Mutating a nanobody against toxin ParE1/3/4

Target, toxin ParE1/3/4: MAWIVVENSAIDLQNIAEDGLLNFGDHHARKYTVKLLDMFDQLAAMPYMASLRQAAQSEVRLMPCGFHNIIYIKENEDVVILRVLHGLQDWFELL

Starting nanobody, numbered sequentially: EVQLVESGGGLVQAGGSLRLSCAASGFTFSSYDDYWYRQAPGKQRVVVASIFDDGSTIYSNSVKGRFTISRDNAKNTVYLQMNSLKPEDTAVYYCARLELGDDSVTFHWGQGTQVTVSS

A model of the two together, with the target as the first chain:
Amino acid sequence: MAWIVVENSAIDLQNIAEDGLLNFGDHHARKYTVKLLDMFDQLAAMPYMASLRQAAQSEVRLMPCGFHNIIYIKENEDVVILRVLHGLQDWFELL
Amino acid sequence: EVQLVESGGGLVQAGGSLRLSCAASGFTFSSYDDYWYRQAPGKQRVVVASIFDDGSTIYSNSVKGRFTISRDNAKNTVYLQMNSLKPEDTAVYYCARLELGDDSVTFHWGQGTQVTVSS
Repeated sequence: MAWIVVENSAIDLQNIAEDGLLNFGDHHARKYTVKLLDMFDQLAAMPYMASLRQAAQSEVRLMPCGFHNIIYIKENEDVVILRVLHGLQDWFELL
Repeated sequence: EVQLVESGGGLVQAGGSLRLSCAASGFTFSSYDDYWYRQAPGKQRVVVASIFDDGSTIYSNSVKGRFTISRDNAKNTVYLQMNSLKPEDTAVYYCARLELGDDSVTFHWGQGTQVTVSS
């Protein structure tokens, strides 16, 4: 019952934090990051709250949080955060 | 001009019931996953109920057995029936819709409706 980020989702989170800092300041960026991490905790506790969706090469789950979709799968006892993409980004071909 | 508009919130005594509605308009696809989230004062927004495109539902442990999500496709409206309400259910309730396109997925939030449960 834990969550794991991978290289791509870690980069997504870093970019989100940097964009938040540049556009809205440190306080906003930190609060938004906490919002995303809190949703990761919720998904680790309740991984089936989002349905499976077919992407181009895999099946993934998408959960809205703020202005982003958290894209994840459940593997064994862990939730693997694959991407955190802005709601306007096309996710289908990326997975 | 996609819209989700929640209604039905208010003040209710512990043990009481409320039914929230989420009226959806402006959507161009017919496949959706719909959700109810809530945000208590000073807390992060949490998901409490989901209804998927195929009609199946799932609930968080905190509301399972007390809350029921449903959808009326003819009225394009999502409901949350809340029974046996507790003070800890006090929150702003938001509906959200994940819209399913051919190669795209978008999502939208409602503006929220306040539910206050007094002891």

All structures and binding effects here are computed, not measured.

1. F52L+I58S changes two CDR2 residues: F52 lies against target M49, A50 and S51, and I58 against target Y48 and M49. The pair is predicted to boost binding greatly, and this variant becomes the parent. L52 keeps M49 and A50, while S58 keeps M49. The pose shifts, and binder D33 and Y35 gain hydrogen bonds to the backbones of target S51 and M49, respectively. D33 loses its salt bridge to target R53, and two framework hydrogen bonds disappear. Smaller side chains may let the nanobody settle against this target loop, though neither mutation is tested alone.

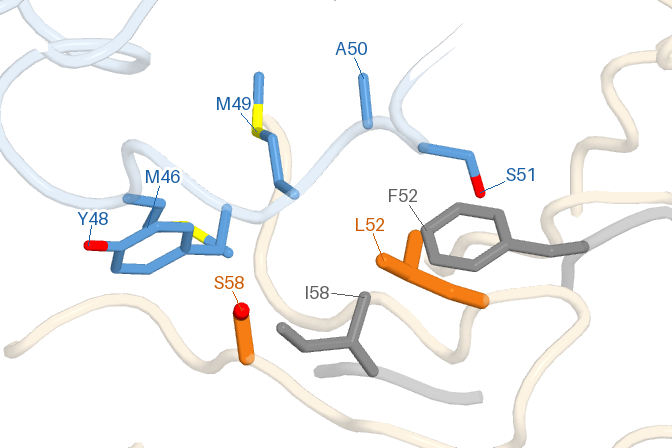
F52L+I58S beside target M46, Y48, M49, A50 and S51, with old side chains gray, new ones orange and target residues blue. Here and below, any dashes link polar atoms that lie close in one sampled model; the text counts only contacts that most of the models share.

2. D103Y+F107W puts larger aromatics in CDR3, where D103 grazes target W91 and F107 rests on target P64. The result is predicted to be deleterious. W107 adds target M63 and a hydrogen bond to the P64 backbone, while Y103 only skims target R53 and W91. Binder Y35, V46 and V105 lose contact with target M63, Q42 and W91, respectively, so the added bulk may displace existing packing.

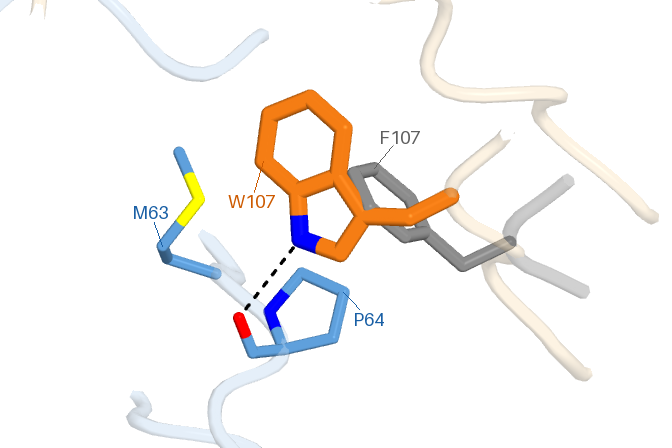
F107W beside target M63 and P64.

3. D53S+L98I+L100I spans two loops. D53 in CDR2 brushes target S51; in CDR3, L98 contacts target P64 and L100 lightly touches target S51 and R53. This variant is inferior by the score. S53 stays peripheral, I98 adds target M63 and I100 packs against R53, but binder V46 and V105 lose target Q42 and W91. Branching near the backbone may reshape CDR3 unfavorably.

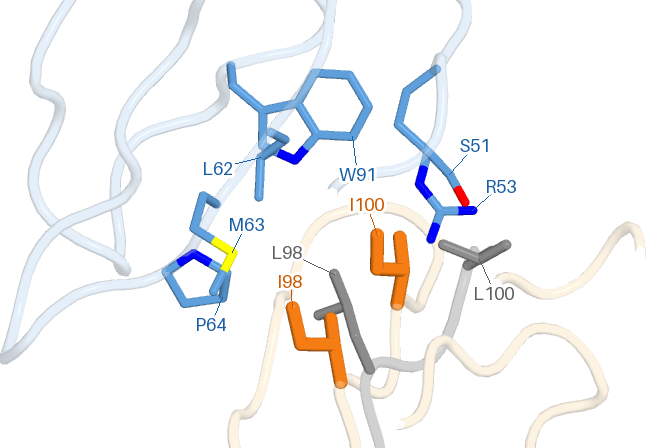
L98I+L100I among target S51, R53, L62, M63, P64 and W91.

4. D53K+L100R+S104Q alters three marginal contacts: binder D53 with target S51, L100 with target S51 and R53, and CDR3 residue S104 with R53. Binding is predicted to diminish sharply. Neither K53 nor Q104 holds a contact, and R100 sits close to target R53. Repulsion between the arginines is a likely contributor.

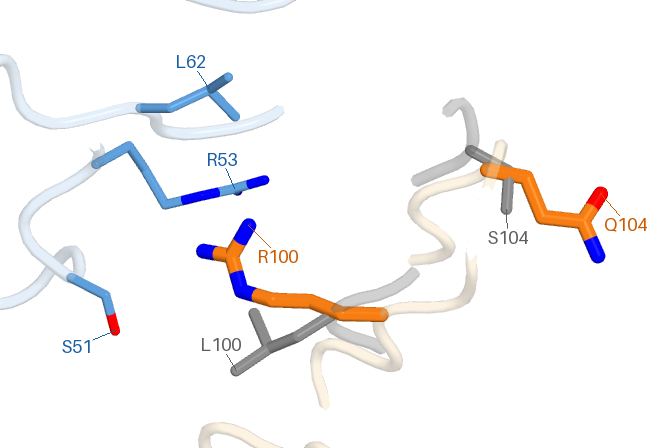
L100R+S104Q near target S51, R53 and L62, with the parent laid onto the new pose.

5. L100M+V105G replaces the leucine bordering target S51 and R53 and removes the CDR3 side chain that packs against target L62 and W91. The change is predicted to be neutral, so the parent stays. M100 remains marginal and G105 only grazes target P64. New hydrogen bonds, from binder Y37 to target Q42 and from the binder D103 backbone to target N69, may offset the lost contacts.

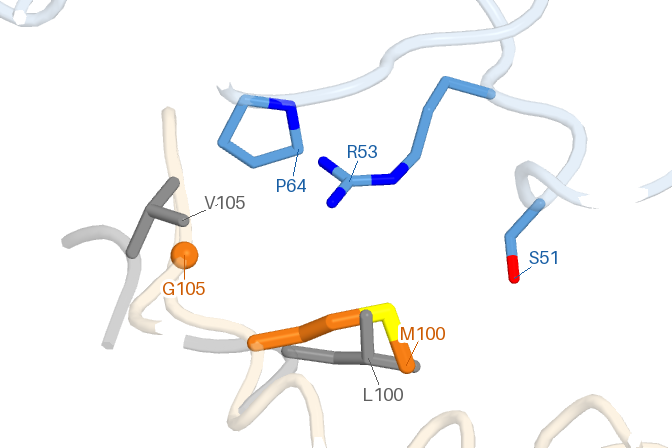
L100M+V105G near target S51, R53 and P64, with the parent laid onto the new pose.

6. S56G+L100V+V105A shrinks three side chains. S56 in CDR2 has no stable contact, L100 skims target S51 and R53, and V105 meets target L62 and W91. By the score, the variant is inferior. G56 stays unengaged, A105 retains L62, V100 packs against R53 and W91, and binder D33 regains its salt bridge to R53. These contacts do not readily explain the decline.

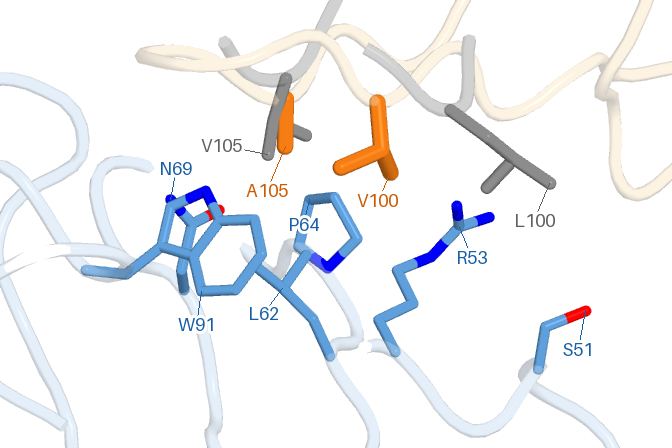
L100V+V105A among target S51, R53, L62, P64, N69 and W91.

7. Y35G+Y59F changes two tyrosines. Y35 in CDR1 hydrogen-bonds to the target M49 backbone and packs against M49 and M63, whereas Y59 in CDR2 hardly reaches target M46. The pair is predicted to be strongly deleterious, and no reliable pose emerges. Losing both the ring and the hydroxyl of Y35 is the likelier cause.

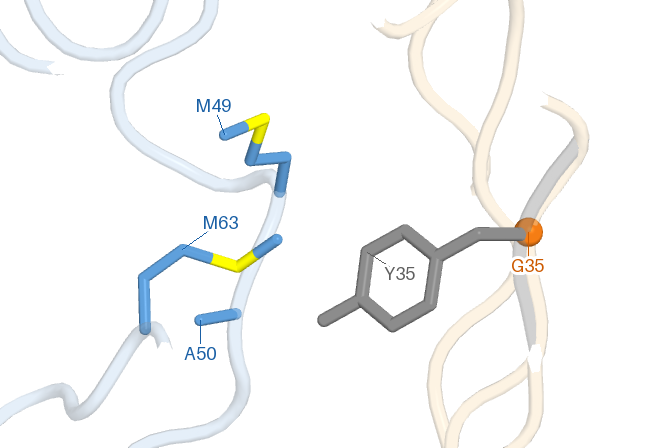
Y35G beside target M49, A50 and M63, with the variant laid onto the parent's pose.

8. Y59M+T106S+F107N replaces Y59, at the edge of target M46, and two CDR3 residues: T106, with no lasting contact, and F107, against target P64. This combination is predicted to be beneficial and becomes the parent. The new residues make much the same contacts, while binder S50 gains a hydrogen bond to the target M49 backbone. That bond may account for the gain, but no single mutation can be credited.

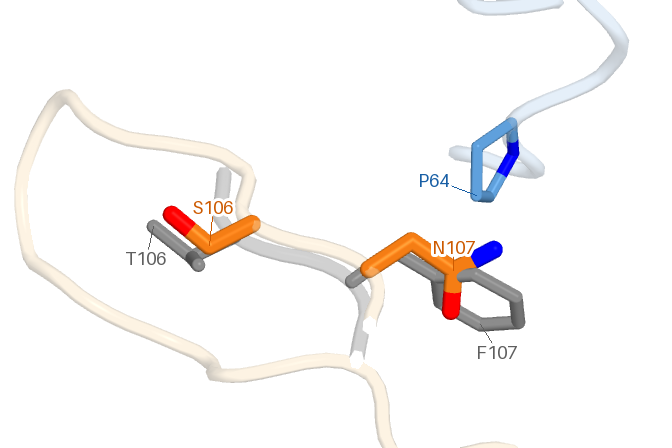
T106S+F107N beside target P64.

9. D33N+Y35F+L52K changes three residues facing one target loop. D33 in CDR1 hydrogen-bonds to the side chain and backbone of target S51, Y35 bonds to target M49 and contacts M63, and L52 rests on target A50. Predicted binding diminishes greatly, leaving no dependable pose. F35 cannot make the tyrosine's hydrogen bond, and lysine probably suits the small nonpolar A50 poorly.

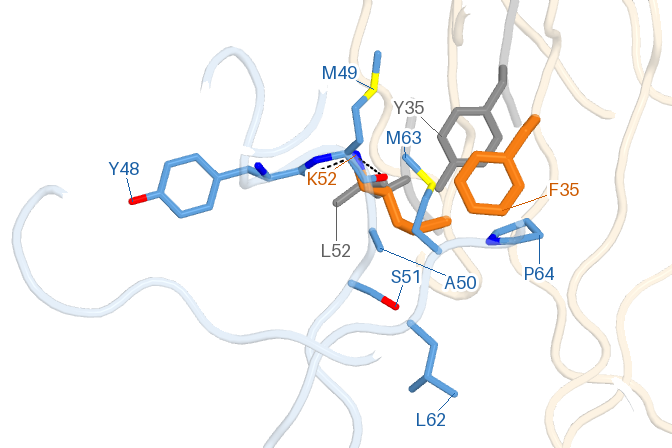
Y35F+L52K among target Y48, M49, A50, S51 and M63.

10. L52S+S58F+V105L alters the binder's contacts with target A50 (from L52), M49 (from S58), and L62 and W91 (from V105). The variant is far inferior by the score. F58 adds target M46 and L105 adds target N69, but S52 merely brushes target S51. The pose shifts, and binder D33 and Y35 lose their hydrogen bonds to the target backbone. Moving bulk from position 52 to 58 may unseat the nanobody from this loop.

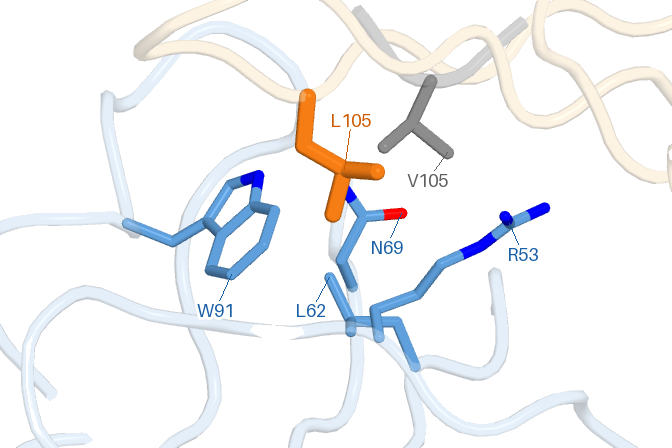
V105L among target R53, L62, N69 and W91.

11. S58T+D103K adds a methyl group to the serine against target M49 and reverses a charge at the fringe of target W91. The mutations are predicted to diminish binding. T58 adds target M46, K103 reaches target F92, and binder S31 and D33 form a hydrogen bond and a salt bridge with target R53. The added contacts leave the loss unexplained, although position 58 may favor a very small residue.

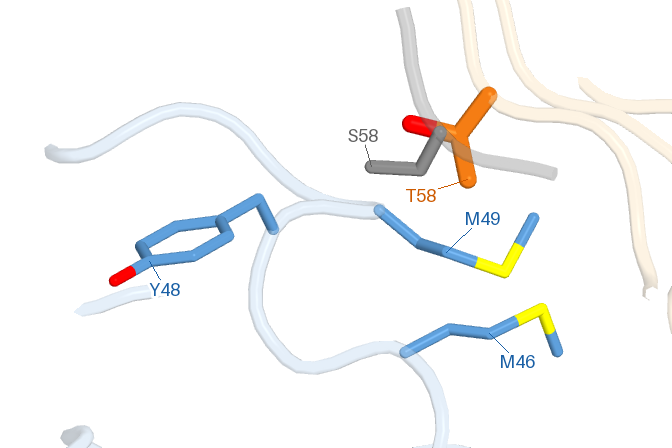
S58T beside target M46, Y48 and M49.

12. D33T+L52W+V105S replaces the aspartate bonded to target S51, the leucine on target A50 and the valine against target L62 and W91. A strongly deleterious effect is predicted. With no trustworthy pose, the new contacts are unknown. Threonine may fail to reproduce the aspartate's hydrogen bonds, and tryptophan may crowd the loop.

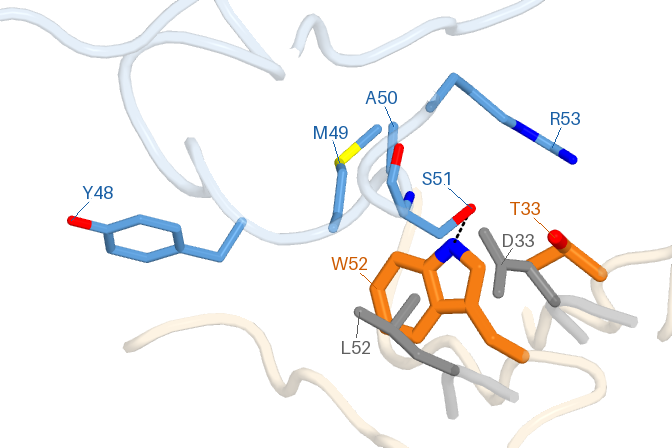
D33T+L52W near target Y48, M49, A50, S51 and R53.

13. S58W+L100Q+S104Q changes S58, which contacts target M49, along with L100 and S104, which respectively pack against and graze target R53 in this parent. By the score, it is far inferior. Yet W58 hydrogen-bonds to the target Y48 backbone, and binder Q100, S31 and D33 all gain polar contacts with R53. The contacts offer no clear cause, but the result again fits a cost for bulk at position 58.

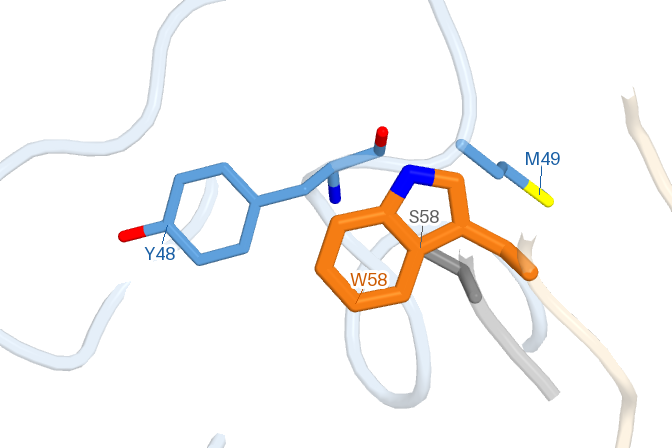
S58W beside target Y48 and M49.

14. D33Y+L52M+E99Q swaps out D33, bonded to target S51, L52, against target A50, and CDR3 residue E99, just within reach of target R53. Binding is predicted to diminish steeply, and the complex cannot be placed with confidence. A tyrosine ring is plausibly too large for the aspartate's spot beside S51, though the other mutations may contribute.

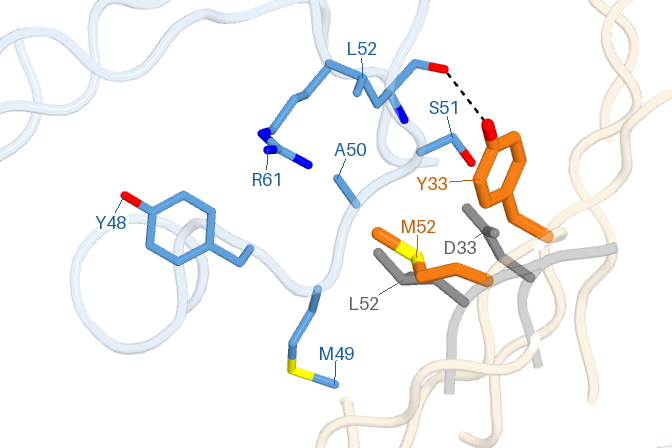
D33Y+L52M near target Y48, M49, A50, S51 and R61.

15. Y35F+S50V removes the hydroxyls from a CDR1 and a CDR2 residue that both contact target M49 and hydrogen-bond to its backbone. The pair is predicted to be highly deleterious, with no convincing pose. Neither new side chain can hydrogen-bond, which suggests that nonpolar packing cannot replace polar partners for this stretch of backbone.

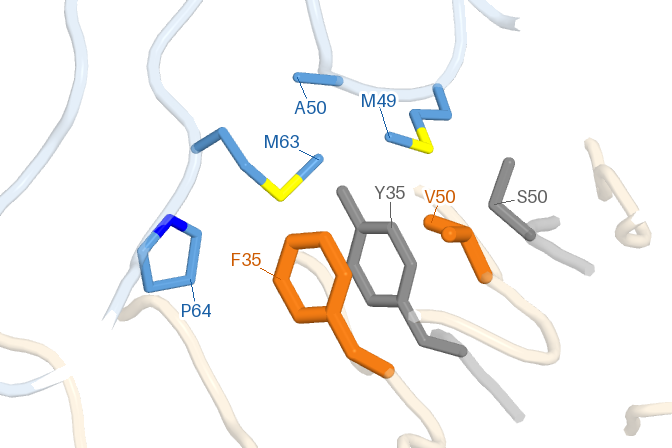
Y35F+S50V beside target M49, A50, M63 and P64.

16. Y35F+S58M+V105D changes two residues touching target M49 and the valine against target L62 and W91. The variant is inferior to the parent by the score. F35 contacts target M63 and P64 but loses M49, M58 spans target Y48 and M49, and D105 hydrogen-bonds to W91 while leaving L62. The missing Y35 hydrogen bond probably matters, though a pose survives without it here, perhaps helped by new framework contacts from binder Y37 and Q44.

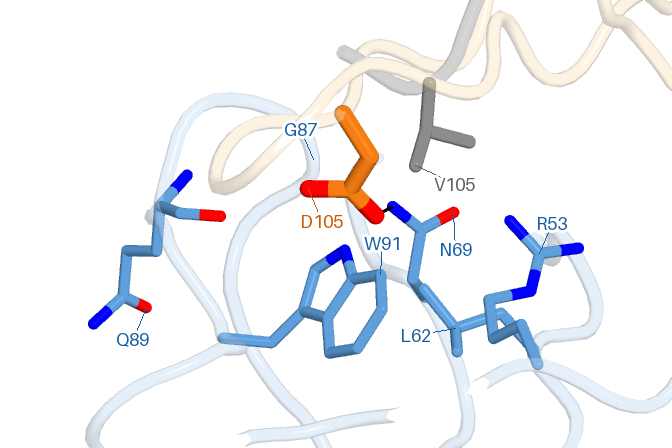
V105D among target R53, L62, N69, G87, Q89 and W91.

17. D33F+Y35F+D102E replaces the CDR1 residues hydrogen-bonded to target S51 and M49 and lengthens a CDR3 residue that skims target W91. The set is predicted to diminish binding severely. No reliable pose results, most likely because neither phenylalanine can supply those hydrogen bonds.

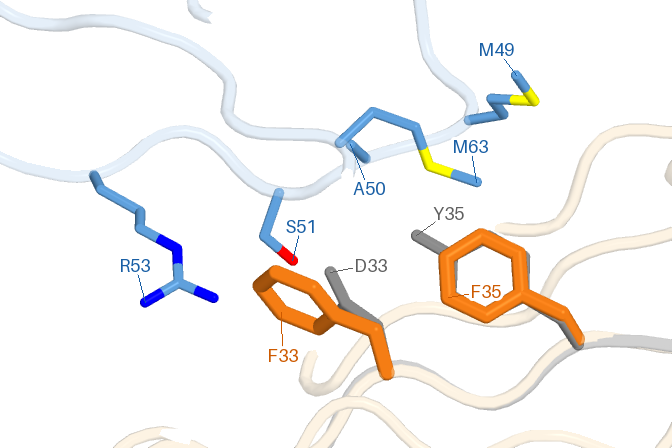
D33F+Y35F near target M49, A50, S51, R53 and M63, with the variant laid onto the parent's pose.

The best design is variant 8, which carries F52L+I58S+Y59M+T106S+F107N. It is far superior to the start by the score, and its interface is predicted with confidence.

Final sequence: EVQLVESGGGLVQAGGSLRLSCAASGFTFSSYDDYWYRQAPGKQRVVVASILDDGSTSMSNSVKGRFTISRDNAKNTVYLQMNSLKPEDTAVYYCARLELGDDSVSNHWGQGTQVTVSS

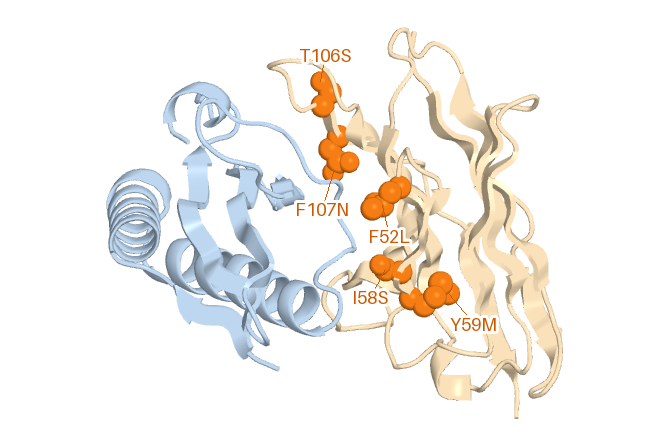
The final complex, with the target pale blue, the binder pale orange and side chains that differ from the start as orange spheres.

The predictions favor a binder that hydrogen-bonds to the target's M49–S51 loop. That means aspartate at binder position 33 for target S51, and tyrosine at 35 and serine at 50 for the target M49 backbone. Beside them, they favor a medium-sized leucine at 52 against target A50 and a small serine at 58 against M49. Every variant that departs from these residues fares worse, although the mutations always come in combination.

Binder framework residues V46, V47 and S60 cover target Q42, M46 and M49. In CDR3, aliphatic L98, L100 and V105 meet target P64, R53, L62 and W91. This side appears more tolerant: position 107 needs no aromatic ring, and L100M+V105G is predicted to be neutral.

The predictions argue against replacing binder D33, removing the hydroxyls at 35 and 50, enlarging 52 or 58, or placing positive charge beside target R53. Extra contacts alone are a poor guide, since even the salt bridge from binder D33 to target R53 returns only in variants inferior to their parent.